User: What is the target, and where does the binder sit?

Model: It is a TetR family transcriptional regulator from Alphaproteobacteria. The site is mostly helical, with hydrophobic side chains flanked by charged ones. All structures and binding effects here are computed, not measured.

User: The target sequence is: MPSSNRQSSKTKAAIQSAFAELVFTRRYSELRMTDVARAADIGRSTLYLHYPNIDAILLENMAPLLNALAGPAGSSDATDRIEEVLRHIWSHRDRGRVVLFGVTGQKLERALAQQITEILPENEWKVAPVFIANQGAAAVFAILRTWLSGEASCDAKELACHIHASLKALVDETH

The starting template, a 79-residue minibinder, is: MTEEEREVERLLKLAIDRVSEFVEKVKREGGASEEDRDDIFIIWYFVSLFEPLIKGNPINQELFRRANALFDEFDRLAS

The predicted pose of the binder on its target:
């Protein structure tokens, strides 16, 4: 039999292709896991092995953006990567602003917390790591919402430095 | 033309049809709902993932431009 990794990658590709078509043809809020399974020509149990829900499928496609915002602590490239994301968001700020204050923004914030959890050091924490990750995600999104709303202006590079420093300080303070 | 290029062409055409529907809805209703704006953002994000895949393909480059023109029209109308 083919390796589980190769079979899993082929299945994920089929799911992602079917999902893209559904995104372009249906109301997002009306999508069901059964629709994806049917469009990808796989069993529901197979689909659930890869994704727990519709939002997980969407968020995998947004993972590079979220990874950039979470940035590895202590890397000089992390600030540059955040800056690139901020400049991209700014170039589409009318759409970005609306999304960040809506339901998709809440989903992205929750996903960012999950990404921050992935980068937290393995050590004893003063509080459960989920508090730290959620606090970090909320801070990043508060910064983004302030910036995109026009409540305050800031150069993208300076804001990227601030976001990076904010996450680093949070991680350093709590262990 | 590769299989990947044909798939991108197919998906871009679907995206154009869908965004055109939203543009016509905004014209008809005089505005866009929060859900309409959310769907447009998700569609736009998936379309943006094709940008590195359309280099050297004039048909897909034109479809990509048409899709982005429709996103811009939606934004203008939805104000």
């Amino acid at each position: 039999m083919p390796s589980s990794n190769r079979q899993s990658s082929k299945t994920k590709a089929a799911i992602q292709s079917a999902f893209a078509e559904l995104v372009f043809t249906r109301r997002y809020s009306e999508l069901r896991m059964t629709d994806v399974a049917r469009a990808a020509d796989i069993g529901r149990s197979t689909l659930y092995l890869h994704y727990p829900n519709i939002d997980a499928i969407l968020l995998e496609n947004m993972a590079p953006l979220l990874n950039a915002l979470a940035g590895p602590a202590g890397s000089s490239d992390a600030t540059d990567r955040i800056e690139e994301v901020l400049r991209h968001i700014w170039s589409h700020r009318d759409r970005g602003r609306v999304v960040l204050f809506g339901v998709t923004g809440q989903k992205l914030e929750r996903a960012l917390a999950q990404q921050i959890t992935e980068i937290l050091p393995e050590n004893e924490w003063k509080v459960a790591p989920v508090f730290i990750a959620n606090q970090g995600a909320a801070a990043v999104f508060a910064i983004l919402r302030t910036w995109l709303s026009g409540e305050a202006s800031c150069d993208a590079k300076e804001l990227a430095c601030h976001i990076h420093a904010s996450l680093k300080a949070l991680v350093d303070e709590t262990h | 033309m590769t299989e990947e290029e044909r798939e991108v062409e197919r998906l871009l055409k679907l995206a154009i049809d869908r965004v055109s529907e939203f543009v016509e809805k905004v014209k008809r209703e005089g505005g866009a709902s929060e859900e309409d704006r959310d769907d447009i953002f998700i569609i736009w994000y998936f379309v943006s993932l094709f940008e590195p895949l359309i280099k050297g393909n004039p048909i897909n480059q034109e479809l990509f431009r048409r899709a982005n023109a429709l996103f811009d029209e939606f934004d203008r109308l939805a104000s």

In the first step, binder Asp38 hydrogen-bonds to target Thr104. Where does p.Asp38Glu stand against the template?

Model: Level, in predicted binding. The longer glutamate only grazes target Gly102, Val103 and Thr104, so that hydrogen bond seems dispensable.

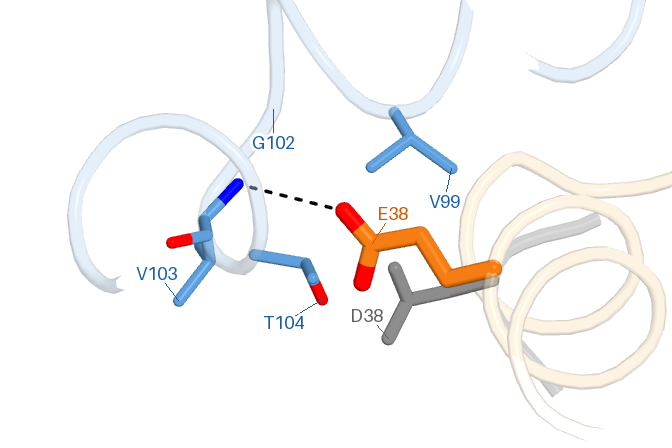
p.Asp38Glu near target Val103 and Thr104, with the old side chain gray, the new one orange and target residues blue. In every panel, a dashed line is a polar contact in that particular model; the discussion ignores those that don't recur across predictions.

User: Binder Trp44 rests against target His92 and Arg95. Does p.Trp44Phe enhance binding?

Model: No, predicted binding is unaltered. Phenylalanine reaches both residues, so a smaller ring apparently suffices. The template stays.

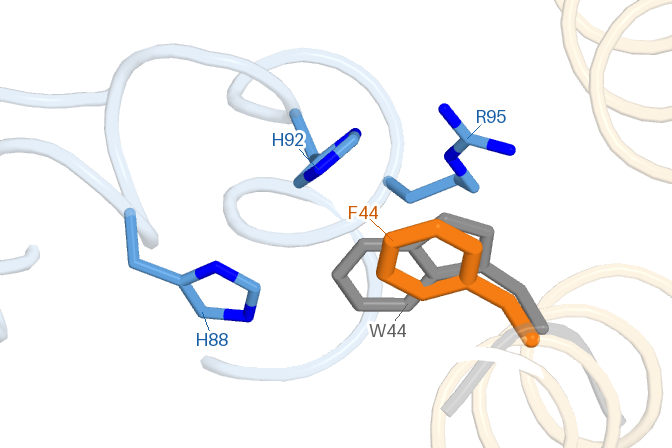
p.Trp44Phe beside target His92 and Arg95.

User: Besides Trp44, binder Phe71 grazes target Arg95 and binder Asp75 forms a salt bridge with it. True or false: p.Trp44Phe/p.Phe71Leu/p.Asp75Gln would outperform the template.

Model: False, they are predicted to tie. Phe44 and Leu71 keep similar contacts. The salt bridge goes, but binder Asn68 gains a hydrogen bond to Arg95, perhaps compensating.

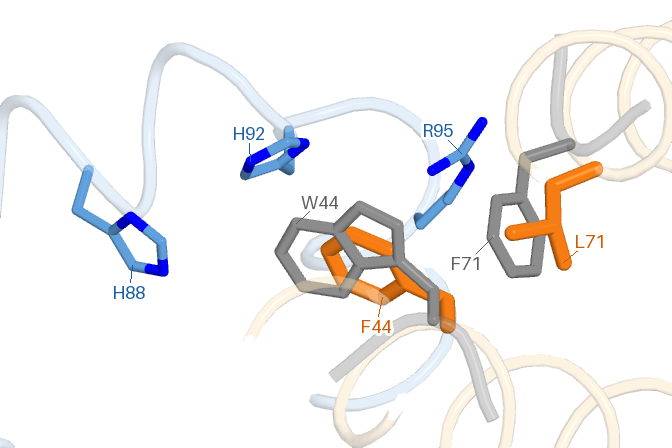
p.Trp44Phe/p.Phe71Leu near target His92 and Arg95.

User: Binder Glu35 pairs with target Arg27 and hydrogen-bonds to Ser29, while binder Phe50 lies against target Phe24. How's binding affected by p.Glu35Leu/p.Phe50Arg/p.Asp75Gln?

Model: Very negatively, the predictions say. All three new residues merely brush the target. Losing salt bridges and replacing an aromatic contact with a charge could each contribute.

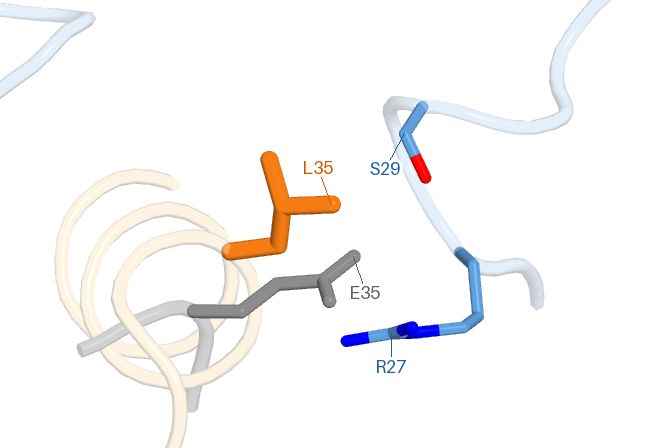
p.Glu35Leu beside target Arg27 and Ser29.

User: Binder Asp36 pairs with target Arg27, Asp38 bonds to Thr104, and binder Phe41 contacts target Val99 and Thr104. Describe the change in predicted affinity from p.Asp36Gly/p.Asp38Met/p.Phe41Leu.

Model: Predicted affinity falls sharply. Met38 touches Thr104 and Leu41 keeps Val99, but Gly36 has no stable contact. Glycine removes a salt bridge and may loosen the helix, though its share is unclear.

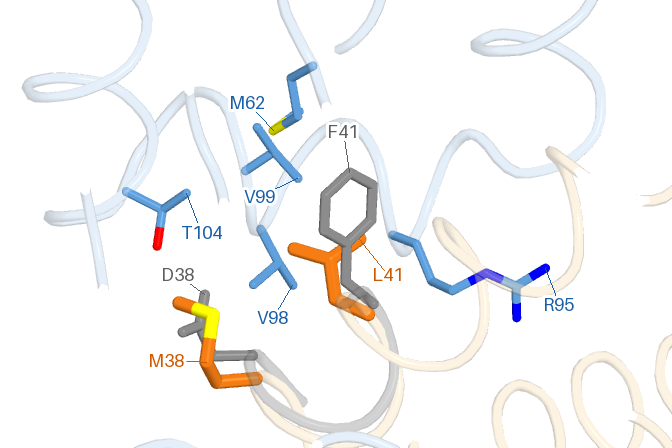
p.Asp38Met/p.Phe41Leu near target Val99 and Thr104.

User: Binder Glu7 hydrogen-bonds to target Ser17, binder Ala15 touches target Phe24, and binder Ile42 contacts target Val23, Tyr28 and Leu58. Where does p.Glu7Lys/p.Ala15Trp/p.Ile42Val stand?

Model: Far behind the template, as modelled. Lys7 loses its partner, Val42 loses Leu58, and the binder shifts, letting go of target Glu21. Trp15 still touches Phe24, but its bulk may force that shift.

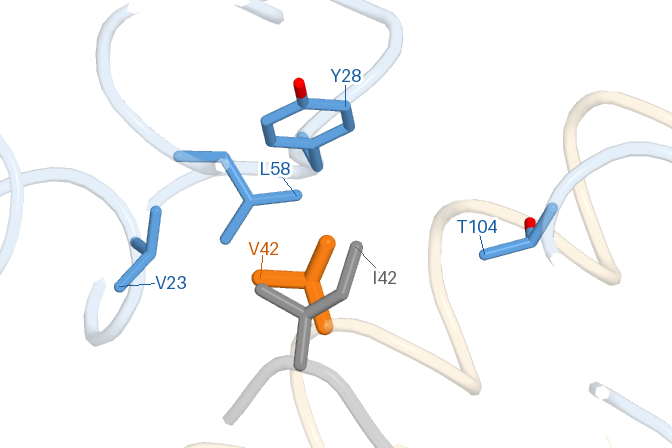
p.Ile42Val among target Val23, Tyr28 and Leu58.

User: Binder Glu34 skims target Phe101, Gly102 and Val103. Does p.Glu34Gln enhance binding?

Model: No, expected binding is unaltered, although binder Asp38 loses its hydrogen bond. Glutamine only skims target Val98 and Gly102, so this position is probably peripheral.

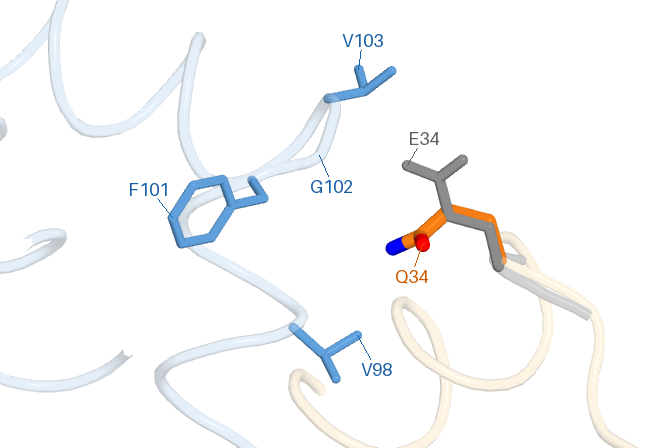
p.Glu34Gln near target Val98, Gly102 and Val103.

User: Binder Phe41 contacts target Val99 and Thr104, binder Glu62 has no stable contact, and Asp75 pairs with target Arg95. True or false: p.Phe41Val/p.Glu62Ala/p.Asp75Gln would outperform the template.

Model: True, it is predicted to, and it becomes the template. Val41 meets target Val98, Val103 and Thr104, while Ala62 stays clear and Gln75 grazes Val98. Binder Asp38 and Ile42 now reach Val103, and Trp44 reaches Val98. The smaller valine may let the helix settle against this hydrophobic patch, but no substitution can be credited alone.

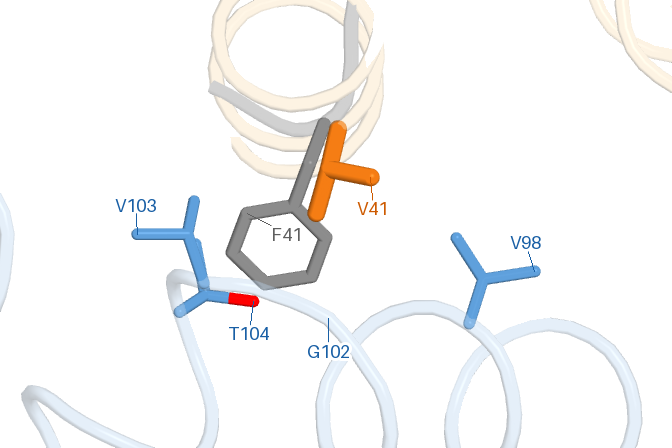
p.Phe41Val near target Val98, Val103 and Thr104, with the old binder laid onto the new pose.

User: Binder Ile43 and Phe50 touch target Phe24. Binder Tyr45 contacts target Leu58, Met62, Val99 and Thr104, and hydrogen-bonds to the Leu58 backbone. How's binding affected by p.Ile43Phe/p.Tyr45Leu/p.Phe50Met?

Model: Negatively, in the model. Phe43 and Met50 keep Phe24, but Leu45 loses Met62 and, lacking a hydroxyl, the hydrogen bond. That is one plausible cause, and binder Leu11 also loses its hold on target Glu21 and Phe24.

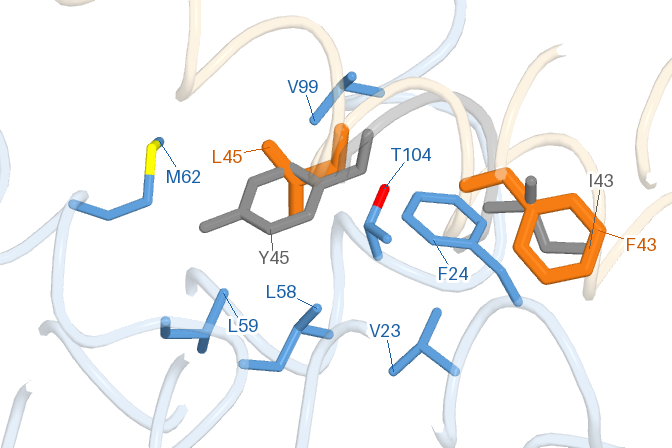
p.Ile43Phe/p.Tyr45Leu near target Phe24, Leu58 and Met62.

User: In this template, binder Glu34 has no stable target contact. Describe the change in predicted affinity from p.Glu34Gln.

Model: Predicted affinity holds steady. Glutamine finds no partner either, so the charge seems unimportant here.

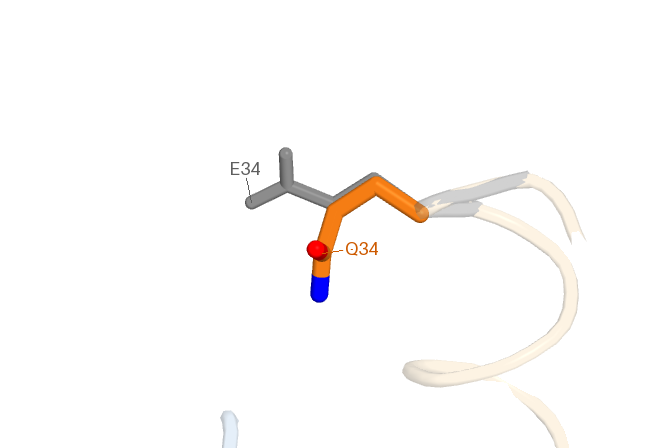
p.Glu34Gln, with no target residue close enough to draw.

User: Binder Asp39 pairs with target Arg27 and bonds to the Tyr28 backbone, while binder Ile43 and Val47 touch target Phe24. Where does p.Asp39Glu/p.Ile43Phe/p.Val47Phe stand?

Model: Level with the template, by prediction. Both phenylalanines keep Phe24. Glu39 loses the salt bridge but gains hydrogen bonds to target Ser29, while binder Glu35 loses its own bond there. Gains and losses may cancel.

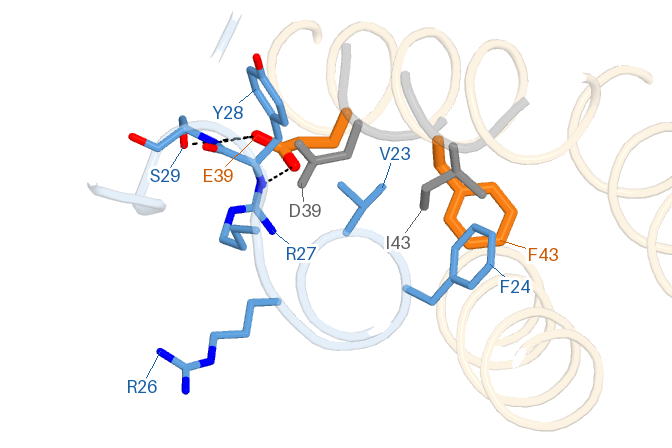
p.Asp39Glu/p.Ile43Phe near target Phe24, Arg27 and Ser29.

User: Binder Trp44 now lies against target Arg95, Val98 and Val99. Does p.Trp44Phe enhance binding?

Model: Yes, it enhances predicted binding and is carried into the template. Phenylalanine keeps only Val98, so the contacts don't explain the gain. This substitution tied earlier, so the smaller ring may suit its changed surroundings.

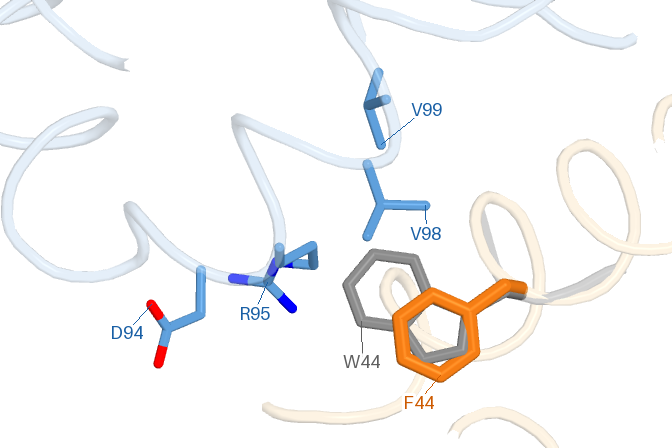
p.Trp44Phe beside target Arg95, Val98 and Val99.

User: Binder Glu51 forms a salt bridge with target Arg95. True or false: p.Glu51Ala would outperform the template.

Model: False, a tie is expected. Alanine makes no stable contact, and binder Ser48 also loses Arg95, suggesting that this arginine contributes little.

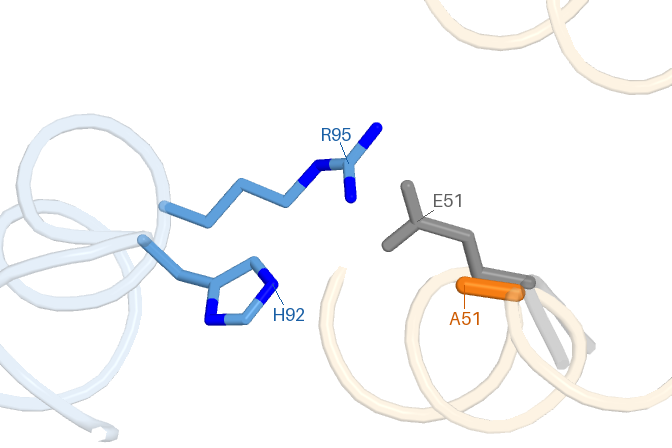
p.Glu51Ala near target His92 and Arg95.

User: Binder Phe50 rests on target Phe24. How's binding affected by p.Phe50Asn?

Model: Very negatively, as computed. Asparagine holds no stable contact. Being small and polar, it probably leaves Phe24 partly uncovered, which also fits the poor result of the variant containing Arg50.

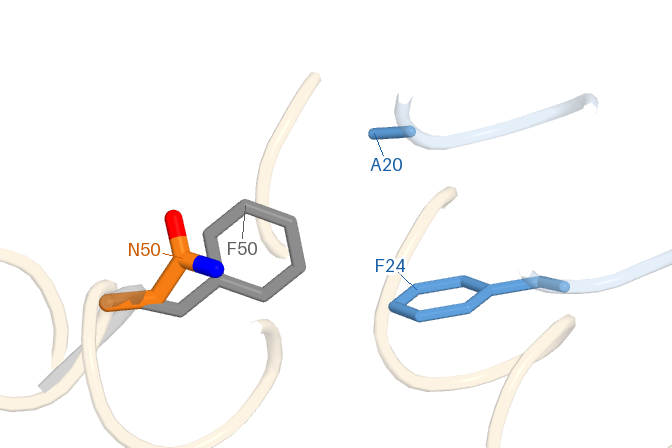
p.Phe50Asn near target Ala20 and Phe24.

User: Binder Arg10 pairs with target Glu21, binder Leu14 contacts target Glu21, Phe24 and Thr25, and Ile43 touches Phe24. Describe the change in predicted affinity from p.Arg10Lys/p.Leu14Val/p.Ile43Leu.

Model: Predicted affinity falls steeply. Leu43 keeps Phe24, but Lys10, Val14 and binder Leu11 all lose Glu21, and binder Glu7 loses target Ser17. The shorter side chains at 10 and 14 may together weaken the first helix's grip.

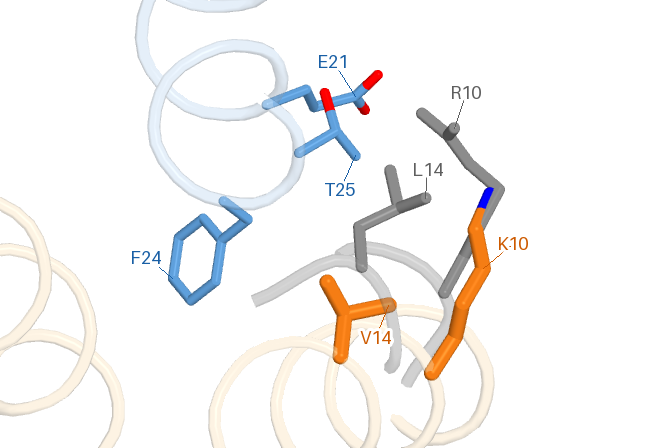
p.Arg10Lys/p.Leu14Val near target Glu21, Phe24 and Thr25.

User: Binder Phe46 sits among target Phe19, Ala20, Val23, Phe24 and Leu58. Where does p.Phe46Trp stand?

Model: Level in predicted binding. Tryptophan trades Val23 for target Gln16 and keeps the rest, so the pocket seems to accept a larger ring without rewarding it.

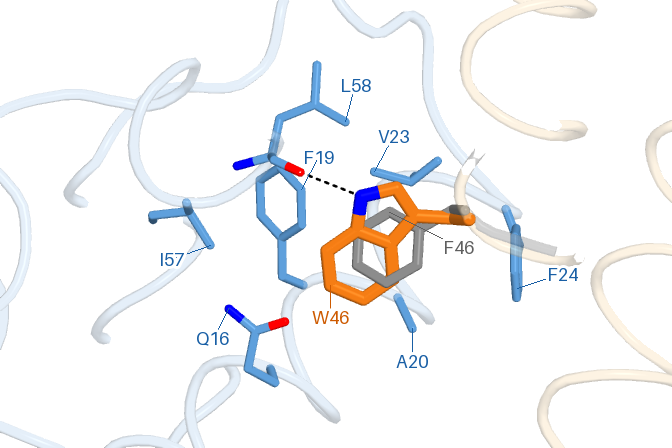
p.Phe46Trp among target Gln16, Phe19, Phe24 and Leu58.

User: Binder Ile42 contacts target Tyr28, Leu58 and Val103. Does p.Ile42Ala enhance binding?

Model: No, it greatly reduces predicted binding. Alanine scarcely reaches target Val23, Tyr28 and Leu58, and binder Tyr45 loses target Val99 and Thr104. Shrinking this side chain likely leaves a hydrophobic cavity, as Val42 may have done earlier.

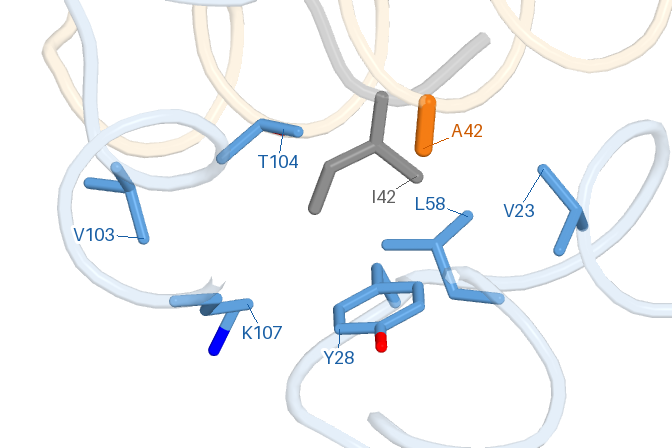
p.Ile42Ala among target Tyr28, Leu58 and Val103.

User: Binder Ile43 touches target Phe24. True or false: p.Ile43Thr would outperform the template.

Model: False, they tie in the predictions. Threonine, also branched, keeps that contact, so this position appears to tolerate some polarity.

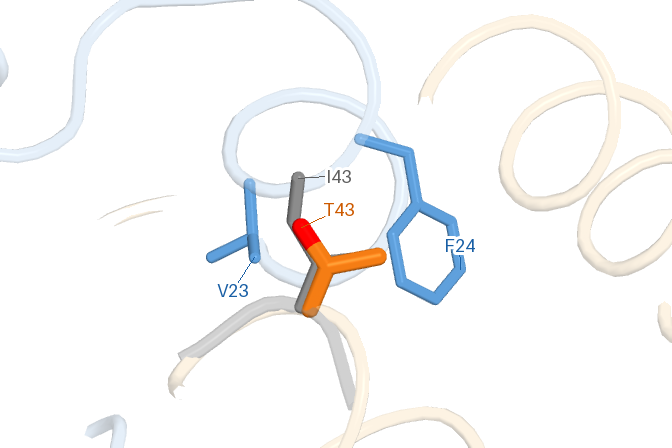
p.Ile43Thr beside target Val23 and Phe24.

User: Which design is best overall?

Model: The template carrying p.Phe41Val/p.Trp44Phe/p.Glu62Ala/p.Asp75Gln. It is predicted to bind far better than the starting design, with a confidently modelled interface.

Its sequence is: MTEEEREVERLLKLAIDRVSEFVEKVKREGGASEEDRDDIVIIFYFVSLFEPLIKGNPINQALFRRANALFDEFQRLAS

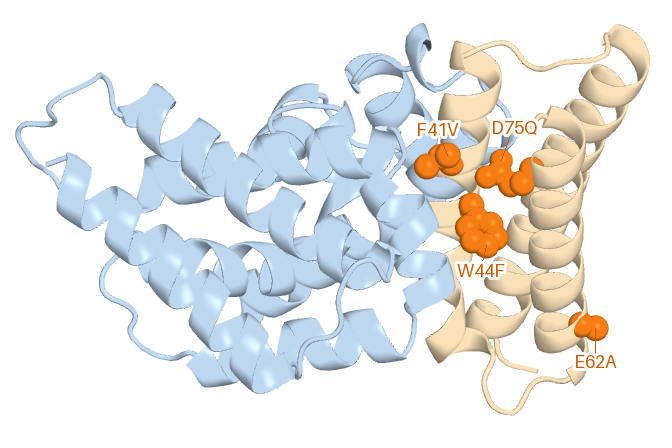
The final complex, with the target pale blue, the binder pale orange and side chains that differ from the start as orange spheres.

User: What does this target want from a binder?

Model: The predictions favor a well-filled hydrophobic center. The clearest needs are a large nonpolar residue at binder position 50, against target Phe24, and isoleucine-like bulk at 42, against target Tyr28, Leu58 and Val103. Either phenylalanine or tryptophan fills the pocket at 46. Near target Val98 and Val103, smaller residues are favored: phenylalanine at 44, once its surroundings suit it, and probably valine at 41.

Evidence from combined substitutions also favors keeping binder Tyr45 against target Leu58, binder Arg10 and Leu14 against target Glu21, and binder Glu35 and Asp36 beside target Arg27. Binder positions 34, 38, 43 and 51 tolerate the single substitutions tried, and salt bridges to target Arg95 look optional. Avoid shrinking 42 or making 50 polar, and be wary of bulk at 15 or glycine at 36.